# Shaping a minibinder against a MEDS domain protein

The target is a MEDS domain-containing protein from Alicyclobacillus. Its binding site combines a largely hydrophobic helical surface with neighboring strands and loops, bordered by charged side chains.

Target sequence: MREILRGHIFYSYESLHAYIDYCSTYVLDGVKYGYRICLITSDATYTKVHERVKPQLTKEQLELIHFVPSELVYQIDDEINDEVMMQRHLGFLRPIFKLGVPVRTWSEVTSSERKGNGVEVLINWEDKVQQEIGKLWLTSVCAYEGSQLSGPTMTALLRSHEYFLTDRELVCSPLYRNEESRCYV

The starting design is a 66-residue minibinder that meets the site with two helices and a loop at each end.

Starting sequence: NRDVPWEDLSPEERQENLAAQLDVIAKMEAWVERKKAGDNDNSPAAKREARLLFKILQKAFGLPGL

Predicted structure:
């Protein structure tokens, strides 16, 4: 599989076995190069990945792996305001964004998003967002259980992610829209 | 460029990533401090800044944008 240097990967998974294999490979590849890894997953997923990767890594390499329980990210009350959200996530980012190395995130998405910015609003800002994010060496996998995705949700995810990953293959997302518009797989 | 592996970049080019990482953190910290101080700037520029910062969070943590 071609190394993805930067970008946003939508993973629609059906097999937990494939999920753990891909996530473990993603972690090992990142740590091998000294990248910072952030796993935003359930405890069960983290434990399975950690057991898989720990025998292959040094203590120093294991320190590159950060765990954030996914409920801290996705269990958001309707009452939580933007300040609380920013402060919470800033706490997760600070230890990752201080060493100047590339960052890899893997997020196990488990709940619906209720924030007010739809995909249509974000299109108006895509050039500025791309410019600022394009300076960052950041790769993100957003993993969704495929059986839980509606057609409209699937379509929206394909439009917002540069890459599409299944249990069998990684491809450029066919619906991704950006001024620089093409992935590099 | 997008095709160049991180490991092939010059130290100067890698410093651009560190500067970008620190800039994101600094912007988020400044935003939080202004909100704590009671700044309720609802100007279009302030709203654009907030959206940019939250979009960076969405990409970093994989938050759904739906």
């Amino acid at each position: 599989m071609r190394e993805i240097l930067r970008g946003h990967i939508f993973y629609s998974y059906e097999s937990l076995h494939a999920y753990i294999d891909y996530c473990s490979t993603y972690v090992l590849d990142g740590v091998k190069y000294g990248y910072r890894i952030c796993l935003i997953t359930s405890d069960a997923t983290y434990t399975k990945v950690h057991e898989r990767v720990k025998p292959q890594l040094t203590k120093e390499q294991l320190e590159l792996i950060h765990f954030v329980p996914s409920e801290l990210v996705y269990q958001i009350d309707d009452e939580i305001n933007d300040e609380v959200m920013m402060q919470r996530h800033l706490g997760f980012l600070r230890p990752i964004f201080k060493l100047g190395v590339p960052v890899r995130t893997w997020s196990e998405v488990t709940s619906s998003e209720r924030k007010g910015n739809g995909v249509e609003v974000l299109i108006n800002w895509e050039d500025k967002v791309q410019q600022e994010i394009g300076k960052l060496w950041l790769t993100s996998v957003c993993a969704y259980e495929g059986s839980q995705l509606s057609g409209p949700t699937m379509t929206a995810l394909l439009r917002s992610h540069e890459y599409f990953l299944t249990d069998r293959e990684l491809v450029c997302s066919p619906l991704y829209r950006n001024e620089e518009s093409r992935c590099y797989v | 460029n997008r095709d160049v592996p991180w490991e092939d970049l010059s130290p100067e080019e890698r410093q651009e990533n560190l500067a970008a990482q620190l800039d994101v953190i600094a912007k988020m910290e400044a935003w939080v401090e202004r909100k704590k101080a009671g700044d309720n700037d609802n100007s279009p520029a302030a709203k654009r800044e907030a959206r940019l910062l939250f979009k960076i969070l969405q990409k970093a943590f994989g938050l759904p944008g739906l």

Every structure and binding outcome here is computed, with no affinity measurement behind it. Each variant makes substitutions in the best binder so far, the incumbent, and is compared with it.

## 1. What does N1S/K59F do to the starting design?

Prediction: Binding is improved, and the variant becomes the incumbent.

In the binder's second helix, Lys59 lies against target His8 and Ile133. Phe59 keeps these contacts and a backbone hydrogen bond to target Ser140, while also reaching Gly7, Trp125 and Leu138. The ring plausibly fills this largely nonpolar pocket better than a flexible, charged chain. Binder Ser1 makes no lasting contact, though its contribution is not isolated.

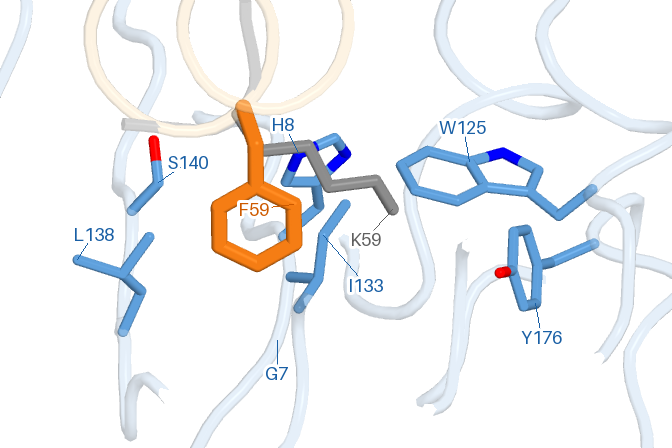
K59F, with the old side chain in gray, the new one in orange, and target residues including His8, Trp125, Ile133 and Leu138 in blue. These views use one predicted model apiece and draw its polar contacts as dashes; the text counts only contacts that most of the models share.

## 2. How does E7M/I56M fare?

Prediction: It ranks far worse and is dropped.

Binder Ile56 rests on target Ile133 and Leu136, whereas Met56 meets Glu132 instead, and the binder shifts on the target. Position 7 only grazes the surface with either side chain. Losing a compact, branched hydrophobic contact is the likelier cause.

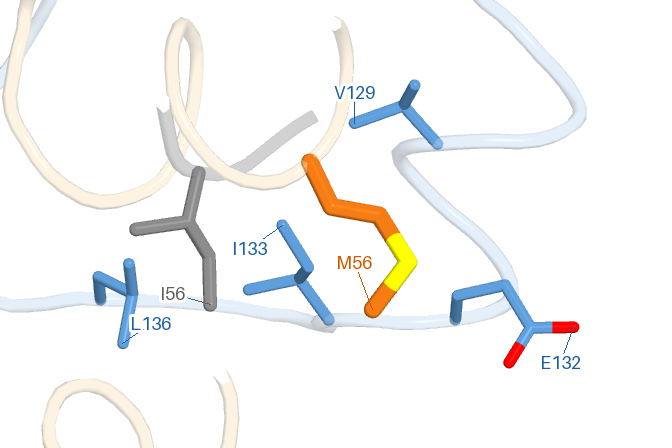
I56M beside target Val129, Glu132, Ile133 and Leu136.

## 3. What happens with W6Y/F59H?

Prediction: Binding is essentially unchanged, so the incumbent stays.

Binder His59 gives up target Gly7 and Trp125 but adds hydrogen bonds to Ser140 and the Leu138 backbone. In the binder's opening loop, Tyr6 loses target Trp137 and gains a backbone hydrogen bond with Tyr33. The new polar contacts may offset the lost packing.

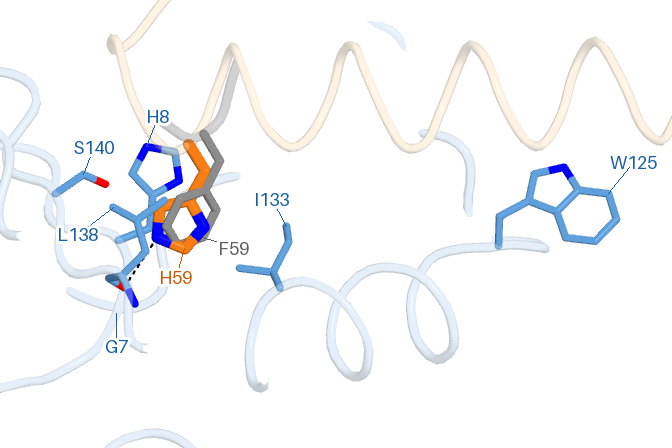
F59H among target His8, Trp125, Leu138 and Ser140.

## 4. Where does S1N/N17V rank?

Prediction: It ranks better, and both substitutions carry forward.

In the binder's first helix, Asn17 hydrogen-bonds to the target backbone at Val101, Lys135 and Leu136. Val17 surrenders those bonds and simply leans on target Trp137, while the binder's restored Asn1 makes a backbone hydrogen bond to target Arg6. Polar groups must shed water to bond at an interface, so a small hydrophobe may serve as well or better, but either substitution could supply the gain.

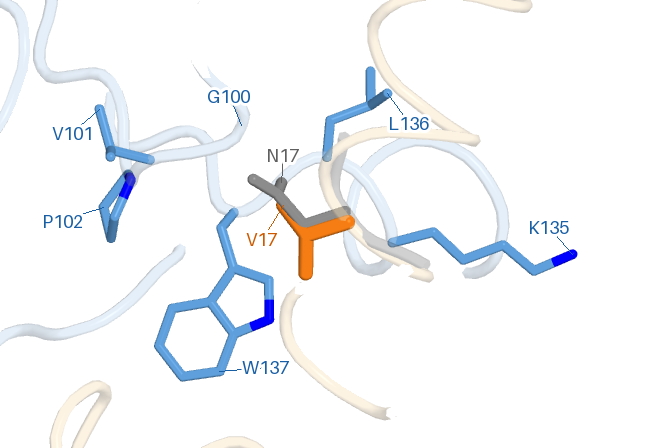
N17V near target Val101, Lys135, Leu136 and Trp137.

## 5. What is the effect of N42D/K55R?

Prediction: The calculation has no real preference, and neither substitution is kept.

Binder position 42 sits in a loop with no stable target contact before or after. Arg55, in the second helix, lies along target Trp125 and Val129 just as Lys55 does, preserving both the charge and the partners.

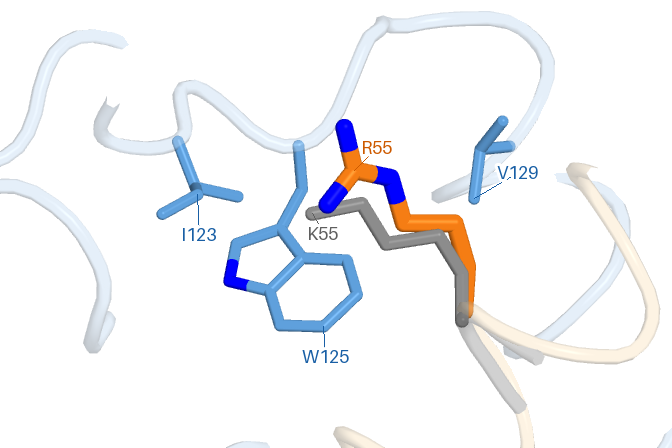
K55R with target Ile123, Trp125 and Val129.

## 6. And K47Q/K55R?

Prediction: Binding is again about the same, leaving the incumbent in place.

Neither Lys47 nor Gln47 in the binder's second helix engages the target steadily, and Arg55 still meets target Trp125 and Val129. Lysine and arginine look interchangeable here, perhaps because both offer a long aliphatic stem.

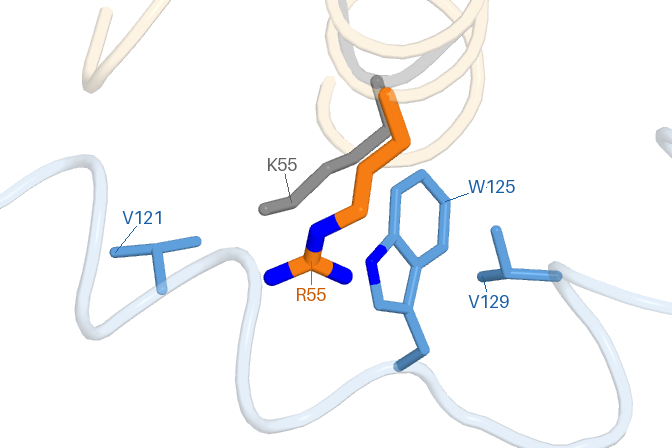
K55R alongside target Val121, Trp125 and Val129.

## 7. How does R14K/L18K/K55R compare?

Prediction: It is favored by the calculation and becomes the incumbent.

Binder Lys18 keeps target Gly100 but loses the Leu99 contact that leucine makes. Binder position 14 stays marginal, and position 55 keeps its partners. Elsewhere, binder Leu57 gains target Leu93. Since K55R makes little difference in its earlier pairings, the first-helix substitutions may matter more, but the contacts offer no clear explanation.

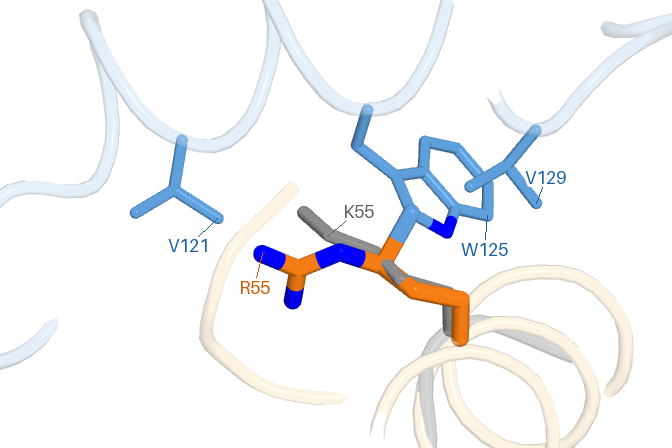
K55R next to target Val121, Trp125 and Val129.

## 8. What comes of K18I/F59L?

Prediction: Binding is much weaker, and the variant is set aside.

Binder Ile18 touches target Gly100, as lysine does. Leu59 retains target His8, Trp125 and Ile133 but no longer packs against Gly7, Leu138 or Ser140. This suggests that hydrophobicity alone is insufficient and that the pocket prefers a flat ring, although K18I may share the blame.

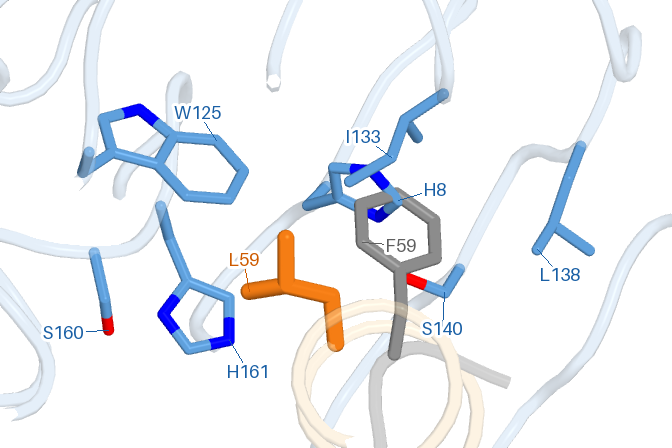
F59L amid target His8, Trp125, Ile133 and Leu138.

## 9. How does the calculation treat F59P/L63Y?

Prediction: The pair is strongly disfavored, so the incumbent holds.

Binder Pro59 touches only target His8 and loses the backbone hydrogen bond to Ser140. Proline lacks an amide hydrogen and tends to distort helices, so it probably disturbs the backbone as well as vacating the pocket. In the binder's tail, Tyr63 keeps target Tyr74 and trades His89 for Met85.

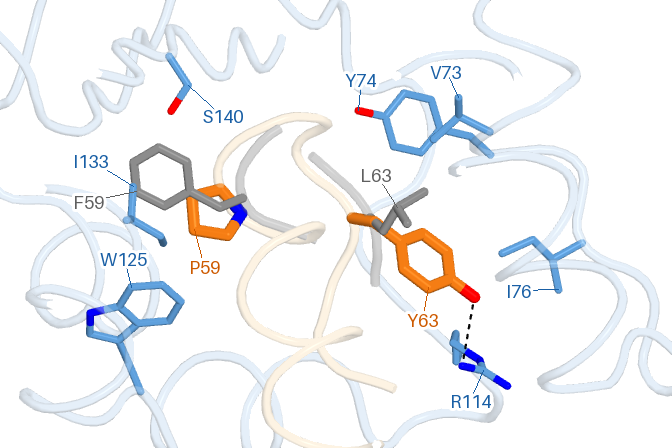
F59P and L63Y with target residues including Tyr74, Trp125, Ile133 and Ser140.

## 10. What does I25F/K36H change?

Prediction: It brings a large loss and is not retained.

Binder Ile25 nestles against Leu90, Leu93, Arg94 and Phe97 on a target helix. The larger Phe25 reaches only Leu90 and Arg94, while binder position 36 remains peripheral. A rigid ring seems unable to settle where the branched chain fits, so more bulk can mean less packing.

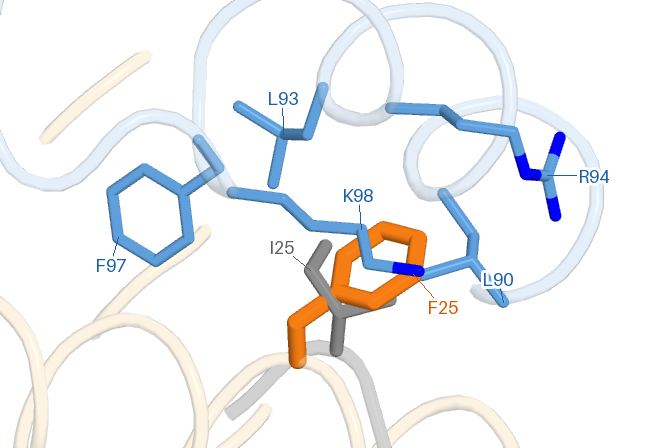
I25F facing target Leu90, Leu93, Arg94 and Phe97.

## 11. What is the outcome of L9K/F61V?

Prediction: Binding is reduced, and the incumbent remains.

Binder Phe61 sits in a hydrophobic pocket of target Ile40, His89, Phe92, Leu93 and Ile96. Val61 packs against just Ile40 and Val73, and its backbone hydrogen bond to target Ser107 disappears. Binder position 9 keeps target Trp137, making an underfilled pocket the more plausible cause.

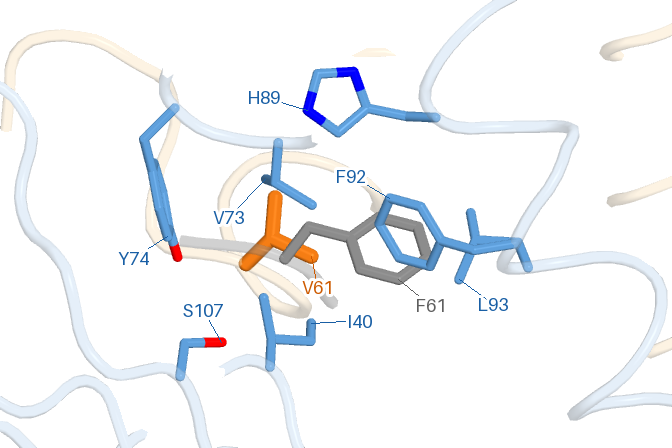
F61V surrounded by target Ile40, Val73, His89, Phe92 and Leu93.

## 12. Where does R2N/Q21N land?

Prediction: It ranks worse and goes no further.

Binder Arg2 forms a salt bridge with target Glu162 and a hydrogen bond to the Arg6 backbone, and Asn2 makes neither. Shortening binder Gln21 to asparagine preserves its bond to the backbone of target Leu136 but loses the one to Val101. Lost charge, lost reach or both could be responsible.

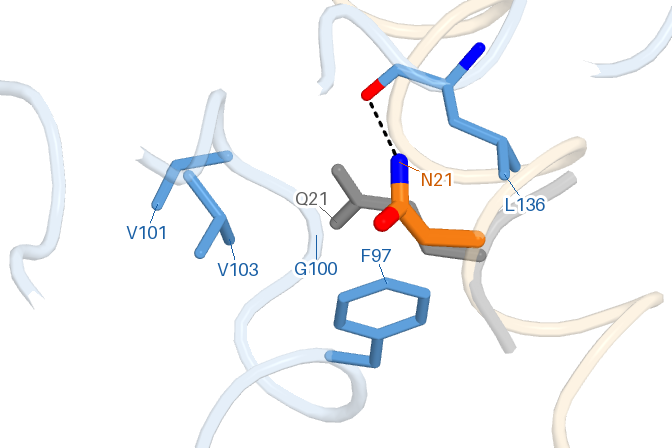
Q21N near target Phe97, Val101 and Leu136.

## 13. What follows from W6Y/W31Y?

Prediction: It ranks about level with the incumbent, which is kept.

Binder Tyr6 holds target Pro102 and Trp137 but loses Tyr35 and Val101, while neighboring binder Glu7 picks up target Tyr35. On the first helix, Tyr31 retains target Asp82 and Met86 and lets go of Glu83. Smaller aromatic rings appear adequate at both positions.

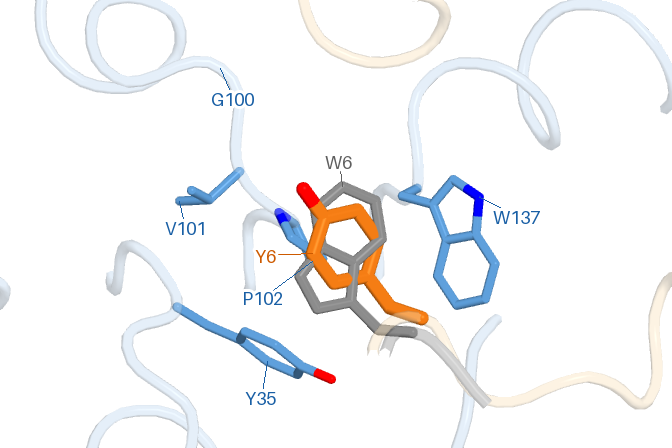
W6Y beside target Tyr35, Val101, Pro102 and Trp137.

## 14. How does W6Y/F54Y/F59H perform?

Prediction: It is disfavored by the calculation and discarded.

Binder Phe54 lies on target Asp82 and Met86, but Tyr54 only brushes Met86. Binder Tyr6 again keeps target Pro102 and Trp137. His59 covers less of its pocket than phenylalanine and lacks the extra hydrogen bonds of variant 3. F54Y is a natural suspect because W6Y/F59H is neutral there, but that comparison uses a different incumbent.

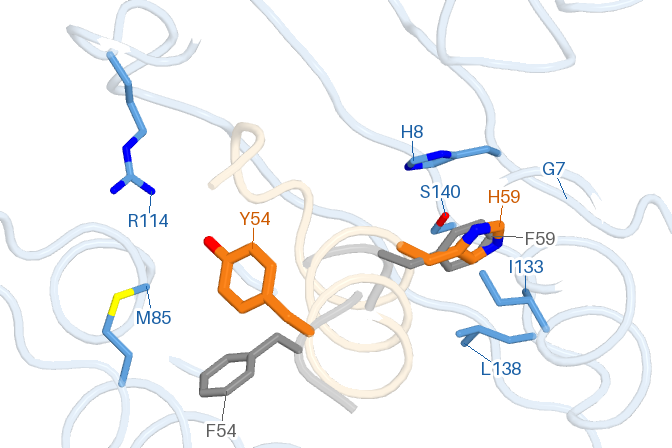
F59H and F54Y with target residues including His8, Met85, Ile133 and Ser140.

## 15. What about L9V/L52I?

Prediction: Binding is effectively unchanged, and the variant is not adopted.

Binder Val9 still reaches target Trp137. Ile52, in the second helix, stays against target Glu132 while losing Val129. These conservative swaps seem tolerable, although a new salt bridge from binder Asp3 to target Arg104 may mask a cost.

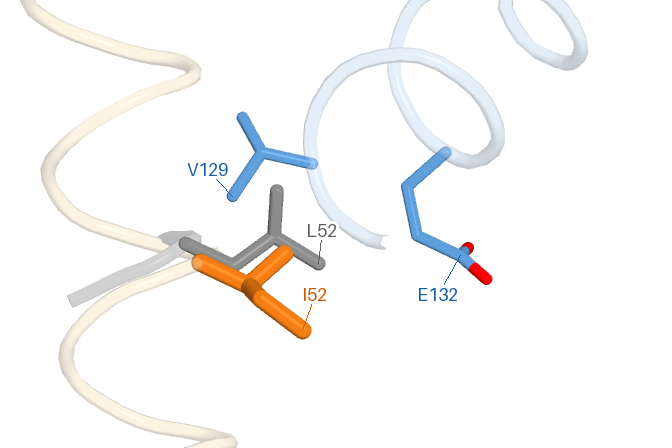
L52I by target Val129 and Glu132.

## 16. What does V4N/L66R bring?

Prediction: There is no clear gain or loss, so the incumbent continues.

Both original residues, in the binder's terminal loops, hardly meet the target. Asn4 now hydrogen-bonds to target Tyr35 and rests on Tyr33, while Arg66 forms a salt bridge with target Asp82 and touches Met85. The cost of ordering and desolvating flexible ends may cancel these additions.

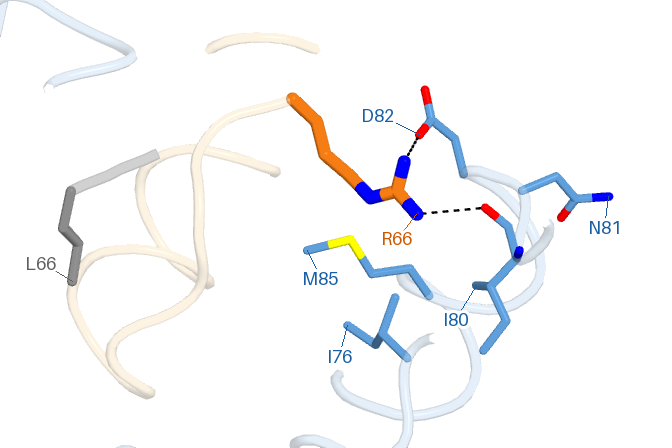
L66R near target Asp82 and Met85, with the old binder overlaid on the new pose.

## 17. How does N1S/E29I measure up?

Prediction: It ranks about the same and is not carried forward.

Binder Ser1 preserves the backbone hydrogen bond to target Arg6. In the first helix, Ile29 keeps target Leu90 but cannot form the salt bridge that Glu29 makes with target Arg94. That charge pair apparently adds little, or nonpolar packing makes up for it.

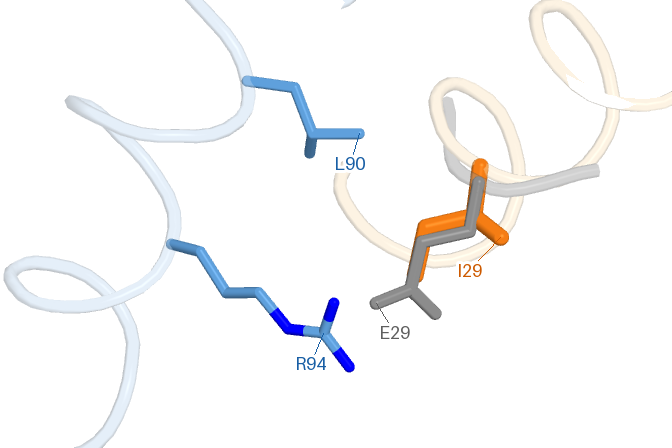
E29I opposite target Leu90 and Arg94.

## 18. What results from Q21I/K36S/L57F?

Prediction: Binding is greatly reduced, and the incumbent stands.

Binder Ile21 touches target Phe97 and Leu136 but cannot reproduce glutamine's hydrogen bonds to the target backbone. Binder Phe57 loses target Met86, and binder Val24 and Ile25 also shed hydrophobic contacts. New hydrogen bonds from binder Ser36 to target Glu83 apparently cannot compensate, though no single substitution can be blamed.

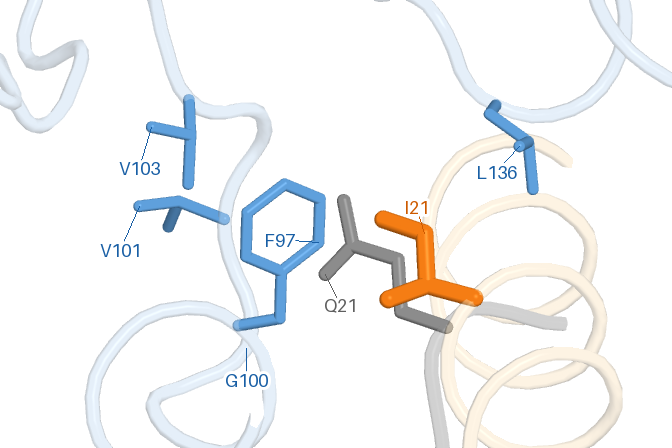
Q21I among target Phe97, Val101 and Leu136.

## What this target wants from a binder

The best design is variant 7, with predicted binding far stronger than the starting design's. It carries R14K/N17V/L18K/K55R/K59F, and position 1 is back to asparagine.

Final sequence: NRDVPWEDLSPEEKQEVKAAQLDVIAKMEAWVERKKAGDNDNSPAAKREARLLFRILQFAFGLPGL

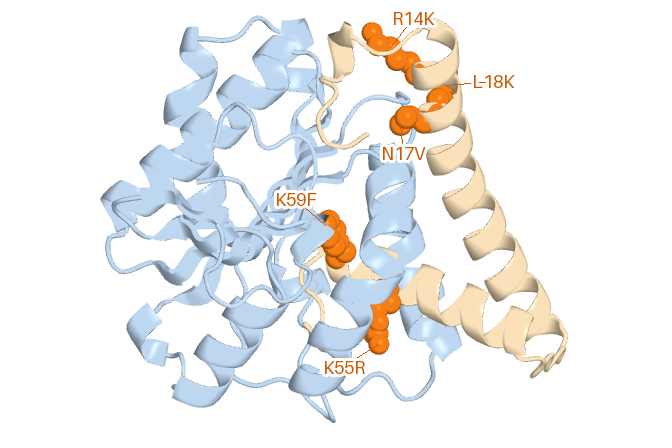
The final complex, with the target in pale blue, the binder in pale orange, and side chains that differ from the start as orange spheres.

Because every variant combines substitutions, the preferences of single positions are inferences. The predictions favor aromatic anchors on the binder's second helix: Phe59 among target His8, Trp125, Ile133 and Leu138, and Phe61 among target Ile40, His89, Phe92 and Leu93. Around them, they favor branched aliphatic chains at binder Ile25, Ile56 and Leu57, along with Phe54 against target Met86. Binder Gln21 supplies the length and polarity to bond to the target backbone, and Arg2 may help by pairing with target Glu162.

The calculation is more permissive elsewhere on the binder, accepting valine at 17, tyrosine at 6 and 31, and lysine or arginine at 55. Extra polar contacts from positions 4 and 66 bring no predicted gain. The predictions argue against leucine or proline at 59, a small side chain at 61, rings at 25 or 57, methionine at 56, and a shorter or nonpolar residue at 21.